# Reshaping an antibody interface against TFB5

The target was TFB5, a subunit of the general transcription and DNA repair factor IIH: MVNVKKGVLVTSDPAFRQLLIHLDDSRQLGSKFIVRELDDTHLFIEKEIVPMLENKVEQIMENMNPEAVDK

The starting binder was an antibody Fv: VH: QVQLQESGPGLVKPSQTLSLTCSFSGFSLSNPRNSVGWIRQPSGKGLEWLAHINSSGSTEYNPSLKSRLTISKDTSKNQVSLKITSVTAADTAVYFCARGLGGIGILPSWGQGTLVTVSS VL: DIQMTQSTSSLSASVGDRVTITCRASQSISNYLNWYQQKPGKAVKLLIYWTNVLESGVPSRFSGSGSGTDYTLTISSLQQEDFATYFCQQFSSTPLTFGQGTKLEIK

Folding the sequences together gives this model.
């Protein structure tokens, strides 16, 4: 019996892919979410994590430039 | 828990080959997520990245030292080795191995380091 | 090669102080920057990766910021155990390169 996993293919540069692997390993999003590590630019992730992952990435980008923060 | 430990000769004479071994536990190079790199630190100085090897055996070297460096792995023994040929006093340093996770750029786990002195 | 410069080699501060350590890259590194803590006789410790993402188990008093070529590590309320040398490190390209380090001395 073949095991079938449902998910989303992520294409990114290797450095951003590495960021995602660290978030997964540390469970910073509450759970592990990477189903398969394919190649240098591709990951297969659980679909359910996508909104939370998008929010985390946005958070990281907003916190990088102190002058950009206006809330 | 992830642990790495360096071992080496302590003292090496100029022109000889320095051989270092990194023994680790808590992860395996059979898992493509993992890799191992070597970094050195001369006394009172900064850190210098030397080489890296991933689970597939692909290697990367610091270009300034590439002609003298060889990194290799033994996945079944959880060991990575580094050789530096034709050593001089400039190679005296504390040598660290470190785990790479997901690539060569971020190094979450390091060994304590081993001092190697090059002296006649 | 990308050169990383930490202009301050040594800082003195008291417990409870806010401390900022700076790091400059010779070219833009697109936030591919990590911070490490080194104490004598101990393994080097990753504190922050990707400019501002805190490694698991690192106290929340540590934070990072920056973009382009200019990056900072901040300790919001210095503790006794924070006496150490701090290194920035870029991973935008190989060879991986480190700043020269900033030694933090507690008065």
């Amino acid at each position: 019996m073949v095991n079938v996993k449902k998910g989303v293919l992520v294409t990114s540069d290797p450095a951003f892919r590495q960021l995602l692997i660290h978030l997964d390993d540390s469970r910073q999003l509450g759970s592990k979410f990477i189903v398969r590590e394919l190649d240098d630019t591709h990951l297969f992730i659980e679909k359910e994590i996508v909104p939370m992952l998008e929010n985390k990435v946005e958070q990281i980008m907003e916190n990088m430039n102190p002058e950009a923060v206006d809330k | 828990q992830v642990q790495l430990q360096e071992s080496g000769p302590g003292l090496v004479k100029p022109s000889q080959t320095l051989s270092l071994t990194c023994s680790f536990s808590g992860f395996s190079l059979s898992n493509p997520r993992n890799s191992v790199g070597w970094i050195r630190q001369p006394s009172g100085k900064g850190l210098e990245w030397l080489a890296h090897i991933n689970s597939s055996g692909s290697t990367e070297y610091n270009p300034s030292l590439k002609s003298r460096l060889t990194i290799s792995k033994d996945t079944s023994k959880n060991q990575v080795s580094l050789k530096i040929t034709s050593v001089t006093a400039a190679d005296t340093a504390v040598y660290f191995c470190a785990r790479g996770l997901g690539g060569i750029g971020i190094l979450p786990s390091w060994g304590q380091g081993t001092l190697v002195t090059v002296s006649s | 090669d990308i050169q990383m410069t930490q202009s301050t080699s040594s800082l003195s501060a008291s417990v409870g102080d806010r401390v900022t350590i700076t790091c400059r890259a010779s070219q833009s590194i697109s936030n591919y920057l990590n911070w490490y803590q080194q104490k004598p006789g101990k393994a080097v410790k990753l504190l922050i990766y990707w400019t501002n993402v805190l490694e698991s188990g690192v106290p929340s008093r540590f934070s990072g910021s920056g973009s382009g070529t200019d990056y900072t590590l901040t300790i919001s309320s210095l503790q006794q155990e924070d006496f150490a040398t701090y290194f920035c490190q870029q991973f935008s390209s190989t060879p991986l390169t480190f700043g020269q380090g900033t030694k933090l001395e507690i008065k």

The site was largely helical. Heavy-chain CDR-H3 lay against target Gln18, Ile21 and His22, while heavy-chain Arg33 formed salt bridges with target Asp24, Asp25 and Glu37. Light-chain Trp50 covered a nonpolar patch made of target Ala15, Phe16, Leu19 and Met64. Numbering runs sequentially along each chain and follows no antibody convention.

All structures and outcomes described here were model-based predictions, and none was tested by experiment. Each candidate was compared with its parent, the best design up to that point.

## Light-chain CDR-L1 and the framework

The first candidate, light-chain Asn31 to Leu with Tyr32 to His, was predicted to bind the target better. Asn31 had touched target Met64, and leucine reached target Met61 as well. His32 stayed against target Ala15 but lacked the tyrosine's hydrogen bond to target Asp13. Nearby, light-chain Trp50 gained a hydrogen bond to the target Ala15 backbone, and light-chain Thr51 left target Met64. A nonpolar side chain plausibly suited the methionines, although neither replacement was tried alone. Both were carried forward.

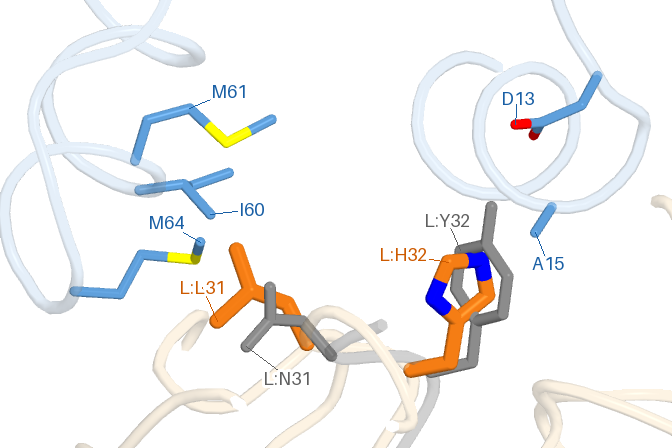
Light-chain Asn31 to Leu and Tyr32 to His, with old side chains in gray, new ones in orange, and target Asp13, Ala15, Ile60, Met61 and Met64 in blue. Throughout, dashed lines are the polar contacts of just the one model drawn; the text counts only contacts that most of the models share.

Light-chain Tyr49 to Phe was compared with this new parent, and its predicted binding was judged about equivalent. Either ring rested on target Leu19 and His22, suggesting that the hydroxyl added little here. The parent was kept.

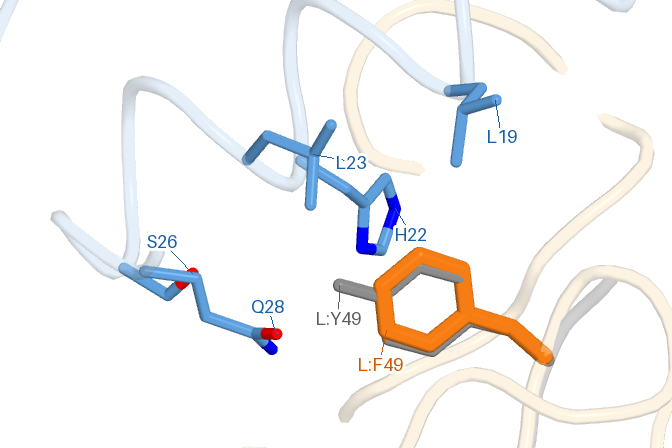
Light-chain Tyr49 to Phe beside target Leu19, His22, Leu23, Ser26 and Gln28.

## CDR-H3 and the neighboring light-chain loops

The heavy-chain Gly103 to Asn candidate was expected to bind far more weakly. The glycine backbone had hydrogen-bonded to target Gln18, whereas the candidate could not be placed reliably on the target. The loop may have needed glycine's small size or unusual backbone freedom, and the replacement was dropped.

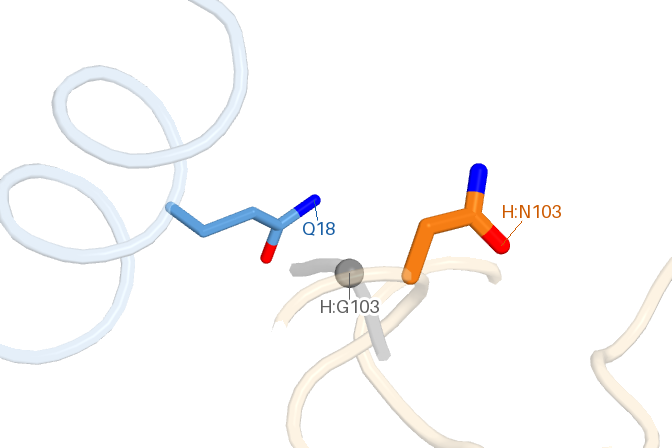
Heavy-chain Gly103 to Asn beside target Gln18.

Heavy-chain Ile106 to Ser with light-chain Leu31 to Ser was predicted to weaken binding greatly. Ile106 had lain against target Gln18 and His22, and Leu31 against target Met61 and Met64. No dependable binding arrangement emerged for the candidate. Small, polar serines probably covered these surfaces poorly, but their effects could not be separated. Neither was kept.

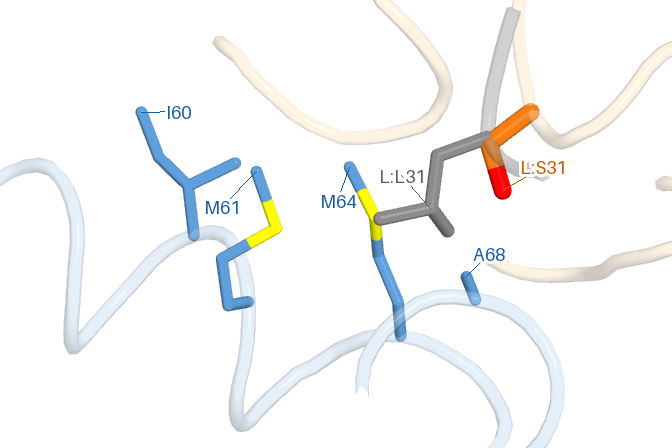
Light-chain Leu31 to Ser beside target Ile60, Met61, Met64 and Ala68.

The light-chain Leu96 to Val candidate bound worse in the model and was set aside. Neither side chain made lasting contact with the target, so the effect appeared indirect. Heavy-chain Leu101 lost its backbone hydrogen bonds to target Gln18 and His22 and its contact with target Ile21, while light-chain Glu55 gained a hydrogen bond to that histidine. Shortening this CDR-L3 residue may have shifted CDR-H3.

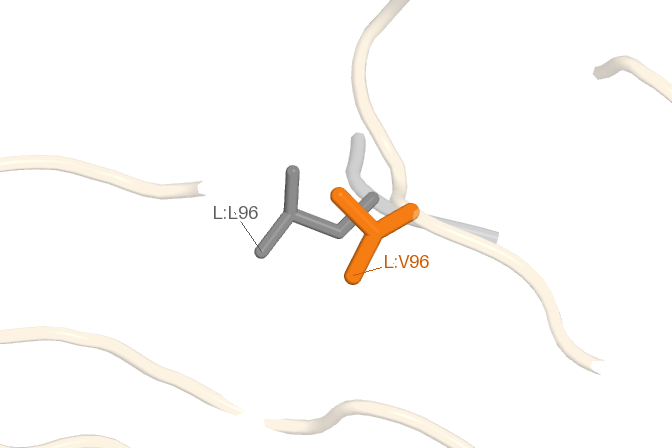
Light-chain Leu96 to Val, with no target residue near enough to be drawn.

For heavy-chain Leu101 to Ser, Ile106 to Gln and Pro108 to Asn together, the computed affinity declined steeply. The original residues had all pressed against target His22, with Leu101 also reaching target Ile21 and Asp25, and Ile106 reaching target Gln18. The candidate's position on the target was uncertain. Making this nonpolar face polar probably spoiled its fit to the helix, and the parent stood.

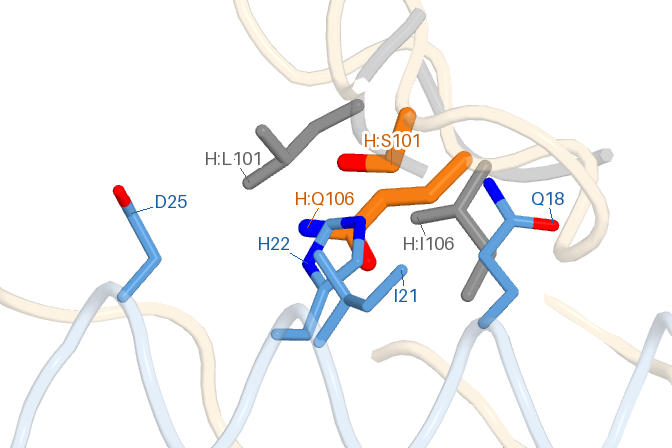
Heavy-chain Leu101 to Ser and Ile106 to Gln, laid onto the parent's pose beside target Gln18, Ile21, His22 and Asp25.

## The nonpolar patch and the CDR-H3 glycines

The candidate combining light-chain Ser30 to Gly, His32 to Pro and Tyr49 to Phe was predicted to bind better. Position 30 had no persistent target contact before or after, and Pro32 preserved the contact with target Ala15. Phe49 now reached target Leu23 and Gln28 in addition to Leu19 and His22.

The surrounding interface also rearranged. Heavy-chain Leu101 gave up target Ile21 and its backbone hydrogen bonds to target Gln18 and His22. In its place, the heavy-chain Ile104 backbone bonded to the glutamine and light-chain Glu55 to the histidine, while light-chain Trp50 gained contact with target Ile60. Since Phe49 alone had been neutral, the gain presumably involved the CDR-L1 replacements, with or without its help. This candidate became the parent.

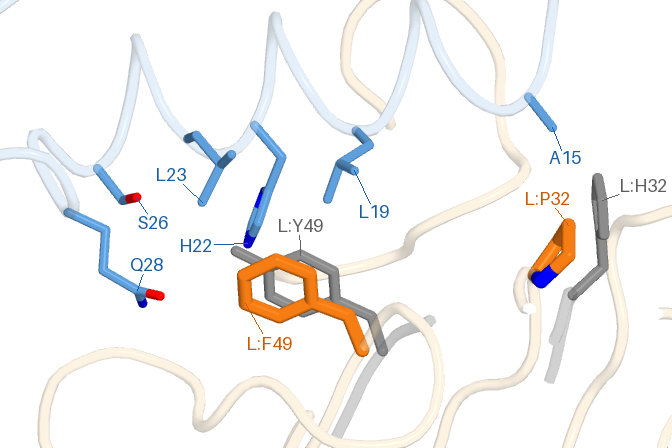
Light-chain Tyr49 to Phe and His32 to Pro beside target Ala15, Leu19, His22, Leu23, Ser26 and Gln28.

Heavy-chain Gly102 to Tyr was combined with light-chain Phe49 to Tyr and Trp50 to Ile, and predicted binding was judged far worse. Gly102 had only grazed target Arg17, Gln18 and Ile21, whereas Trp50 had spanned target Ala15, Phe16, Leu19 and Ile60. No trustworthy complex was obtained, so crowding in the loop and loss of the broad indole ring both remained possible causes. The candidate was discarded.

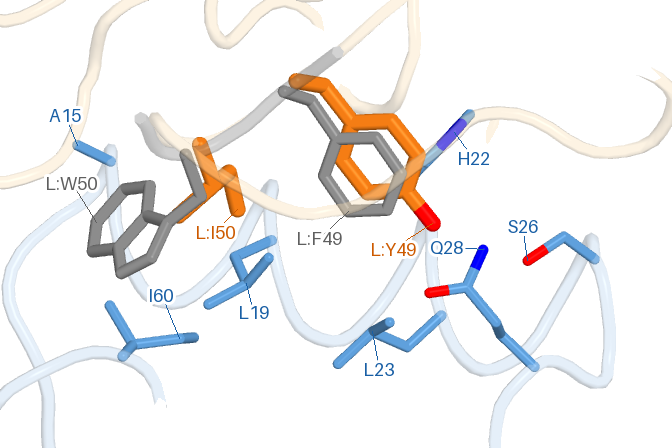
Light-chain Trp50 to Ile and Phe49 to Tyr, laid onto the parent's pose beside target Ala15, Leu19, His22, Leu23, Gln28 and Ile60.

All told, heavy-chain Gly103 to Leu with light-chain Leu31 to Asn and Phe49 to Tyr gave far weaker modelled binding. Leu103 did not maintain the glycine's slight contact with target Gln18, and heavy-chain Gly105 lost its backbone hydrogen bond to that residue. Asn31 kept target Met64 but lost Ile60. Tyr49 hydrogen-bonded to target Gln28, and heavy-chain Leu101 regained contacts with target Gln18, Ile21 and His22, apparently without compensating. The result was consistent with a need for glycine at position 103, and the parent was retained.

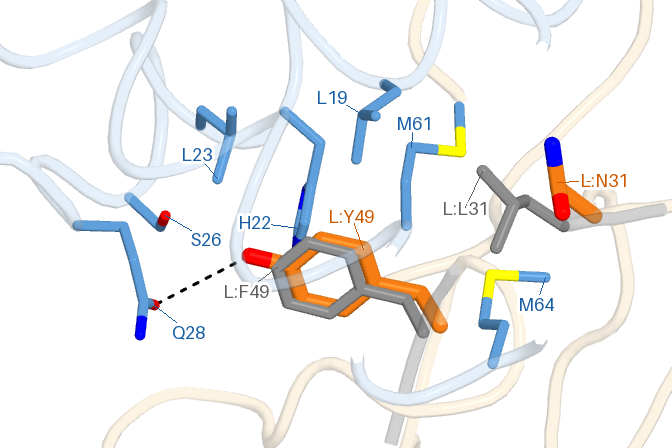
Light-chain Phe49 to Tyr and Leu31 to Asn beside target Leu19, His22, Leu23, Gln28, Met61 and Met64.

Heavy-chain Gly105 to Leu was predicted to weaken binding sharply and was not adopted. Leucine kept the backbone hydrogen bond to target Gln18 and added packing against target Ala15 and Gln18. However, heavy-chain Ile104 lost its bond to that glutamine, light-chain Pro32 left target Ala15, and light-chain Val53 left target Lys56. The added bulk seemed to win its own contacts by displacing others.

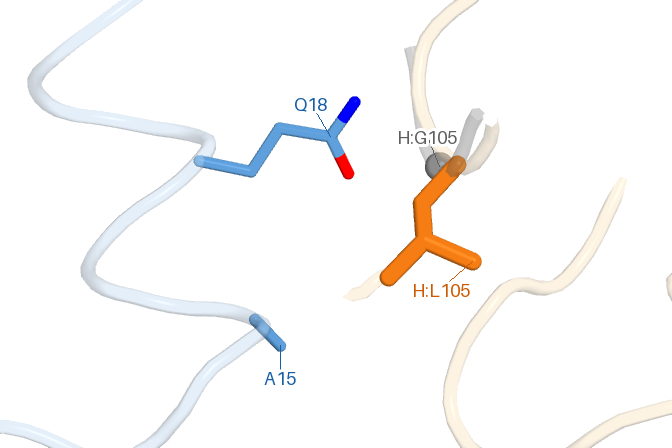
Heavy-chain Gly105 to Leu beside target Ala15 and Gln18.

## CDR-L3 behind the contact surface

Tried again on the current parent, light-chain Leu96 to Val bound better in the model and was carried forward. Neither residue engaged the target steadily, and the contacts did not explain the gain. The heavy-chain Leu101 interactions lost in the earlier attempt were already absent from this parent, which may have removed the replacement's cost.

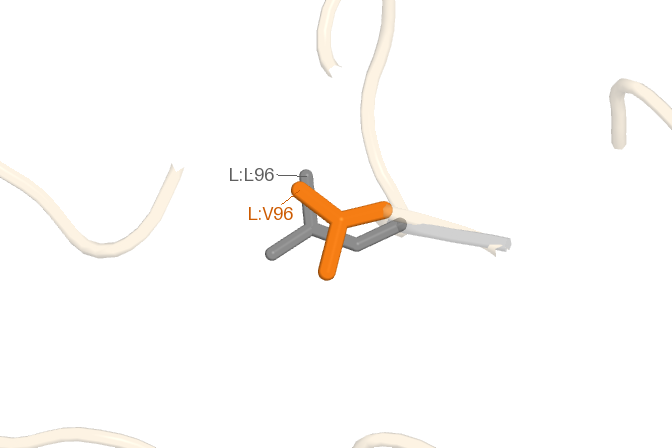
Light-chain Leu96 to Val, with no target residue within drawing range.

## Around target Gln18, His22 and Asp25

For heavy-chain Arg99 to Tyr and Gly105 to His with light-chain Glu55 to His, the predicted affinity fell a long way. In the parent, Arg99 had formed a salt bridge with target Asp25, the Gly105 backbone had bonded to target Gln18, and Glu55 had bonded to target His22. The candidate found no convincing placement and was dropped. Either the lost charges or the bulk at position 105 could have been responsible.

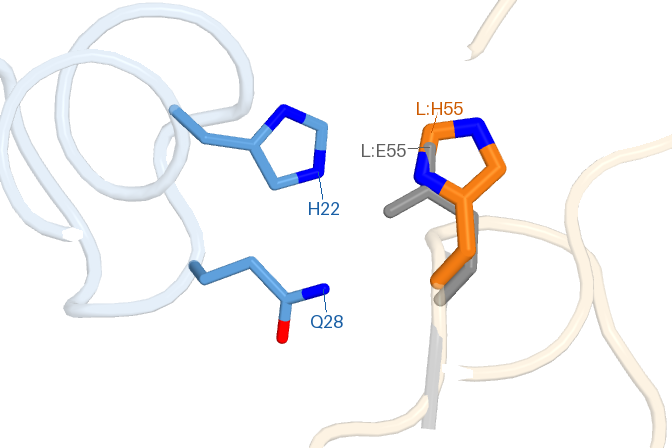
Light-chain Glu55 to His, laid onto the parent's pose beside target His22 and Gln28.

The candidate carrying heavy-chain Gly102 to Asn and Ile104 to Ser with light-chain Phe91 to Thr was computed to bind far worse. Asn102, like the glycine, only brushed the target. Ser104 touched target Gln18 without the former backbone hydrogen bond, and heavy-chain Gly105 lost its bond too. Thr91 hydrogen-bonded to that glutamine but gave up target Ala15, as did light-chain Pro32. The new polar contacts seemed a poor exchange for the original backbone bonds and nonpolar cover, and the parent was unchanged.

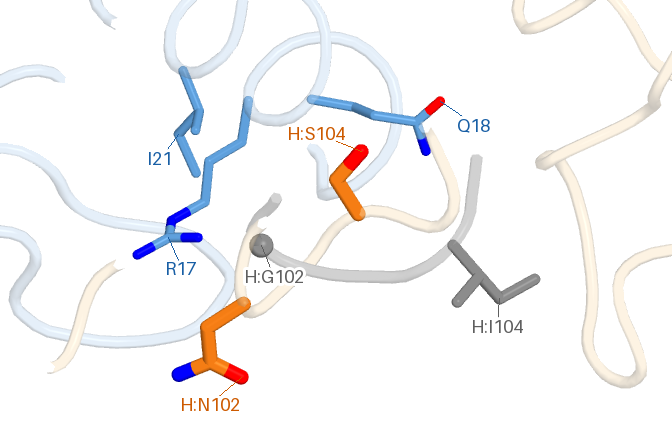
Heavy-chain Gly102 to Asn and Ile104 to Ser beside target Arg17, Gln18 and Ile21.

Light-chain Pro32 to Leu with Glu55 to Asp was judged far worse in predicted binding and was rejected. Leu32 still touched target Ala15, and Asp55 still hydrogen-bonded to target His22, but the heavy-chain contacts shifted. Leu101 moved from target Asp25 to Gln18 and His22. Ile106 left that histidine and took over from Gly105 in bonding to the glutamine. A larger residue at position 32 or a shorter acid at position 55 may have altered how the antibody sat.

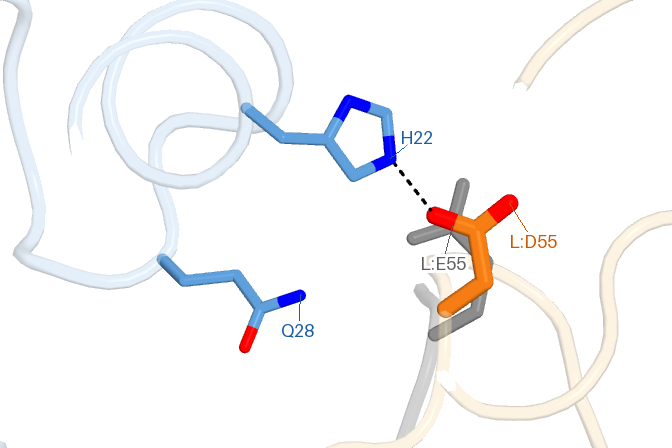
Light-chain Glu55 to Asp beside target His22 and Gln28.

The heavy-chain Leu101 to Lys candidate was expected to bind much more weakly and was not kept. Lysine preserved leucine's contact with target Asp25 and added a salt bridge to it, so the contacts did not account for the decline. Partly burying a charge may have cost more than the ion pair returned.

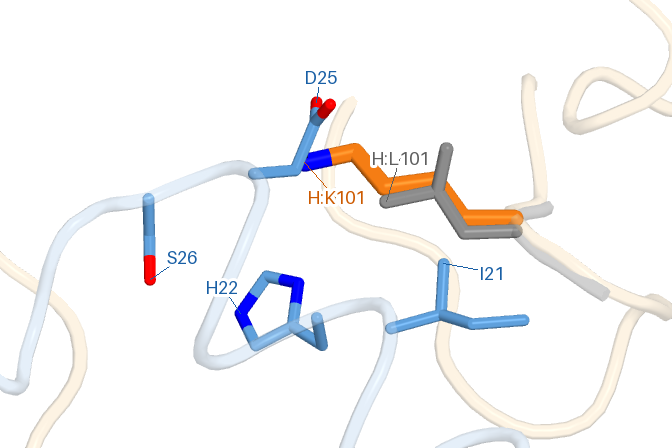
Heavy-chain Leu101 to Lys beside target Ile21, His22, Asp25 and Ser26.

## The interface as a whole

The best design overall was: VH: QVQLQESGPGLVKPSQTLSLTCSFSGFSLSNPRNSVGWIRQPSGKGLEWLAHINSSGSTEYNPSLKSRLTISKDTSKNQVSLKITSVTAADTAVYFCARGLGGIGILPSWGQGTLVTVSS VL: DIQMTQSTSSLSASVGDRVTITCRASQSIGLPLNWYQQKPGKAVKLLIFWTNVLESGVPSRFSGSGSGTDYTLTISSLQQEDFATYFCQQFSSTPVTFGQGTKLEIK

It carried light-chain Ser30 to Gly, Asn31 to Leu, Tyr32 to Pro, Tyr49 to Phe and Leu96 to Val, with the heavy chain unaltered. It was predicted to bind far better than the starting design, although its modelled interface was only moderately certain.

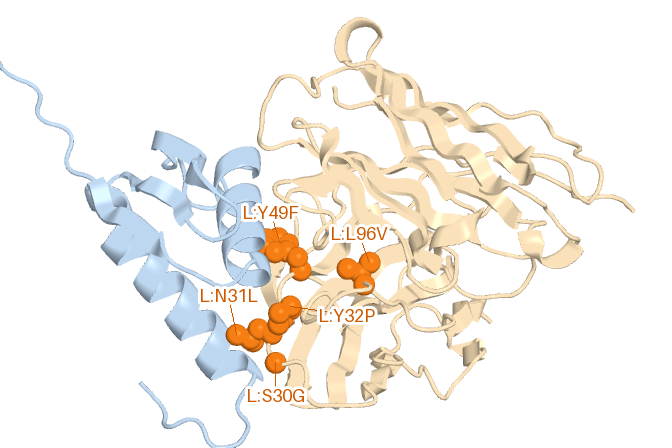
The whole final complex, with the target in pale blue, the binder in pale orange and the side chains that differ from the start as orange spheres.

The predictions favored nonpolar light-chain cover for the target's hydrophobic surface. Leu31 lay on target Ile60 and Met64, Pro32 and Phe91 on target Ala15, and the aromatic Phe49 and Trp50 around target Leu19. On the polar side, the favored design set heavy-chain Arg33 and Arg99 against the target's acidic residues and bonded the backbone of heavy-chain Ile104 and Gly105 to target Gln18. Heavy-chain Ile106 and Pro108 packed against target His22, which also hydrogen-bonded to light-chain Glu55.

The clearest changes to avoid, on these predictions, were larger residues in place of heavy-chain Gly103 or Gly105, and lysine in place of heavy-chain Leu101. Polar replacements across CDR-H3 and loss of the light-chain Trp50 or Phe91 rings were also disfavored, though only in combinations. An added hydrogen bond or salt bridge did not ensure better predicted binding, and light-chain Val96 was favored only after the surrounding interface had changed.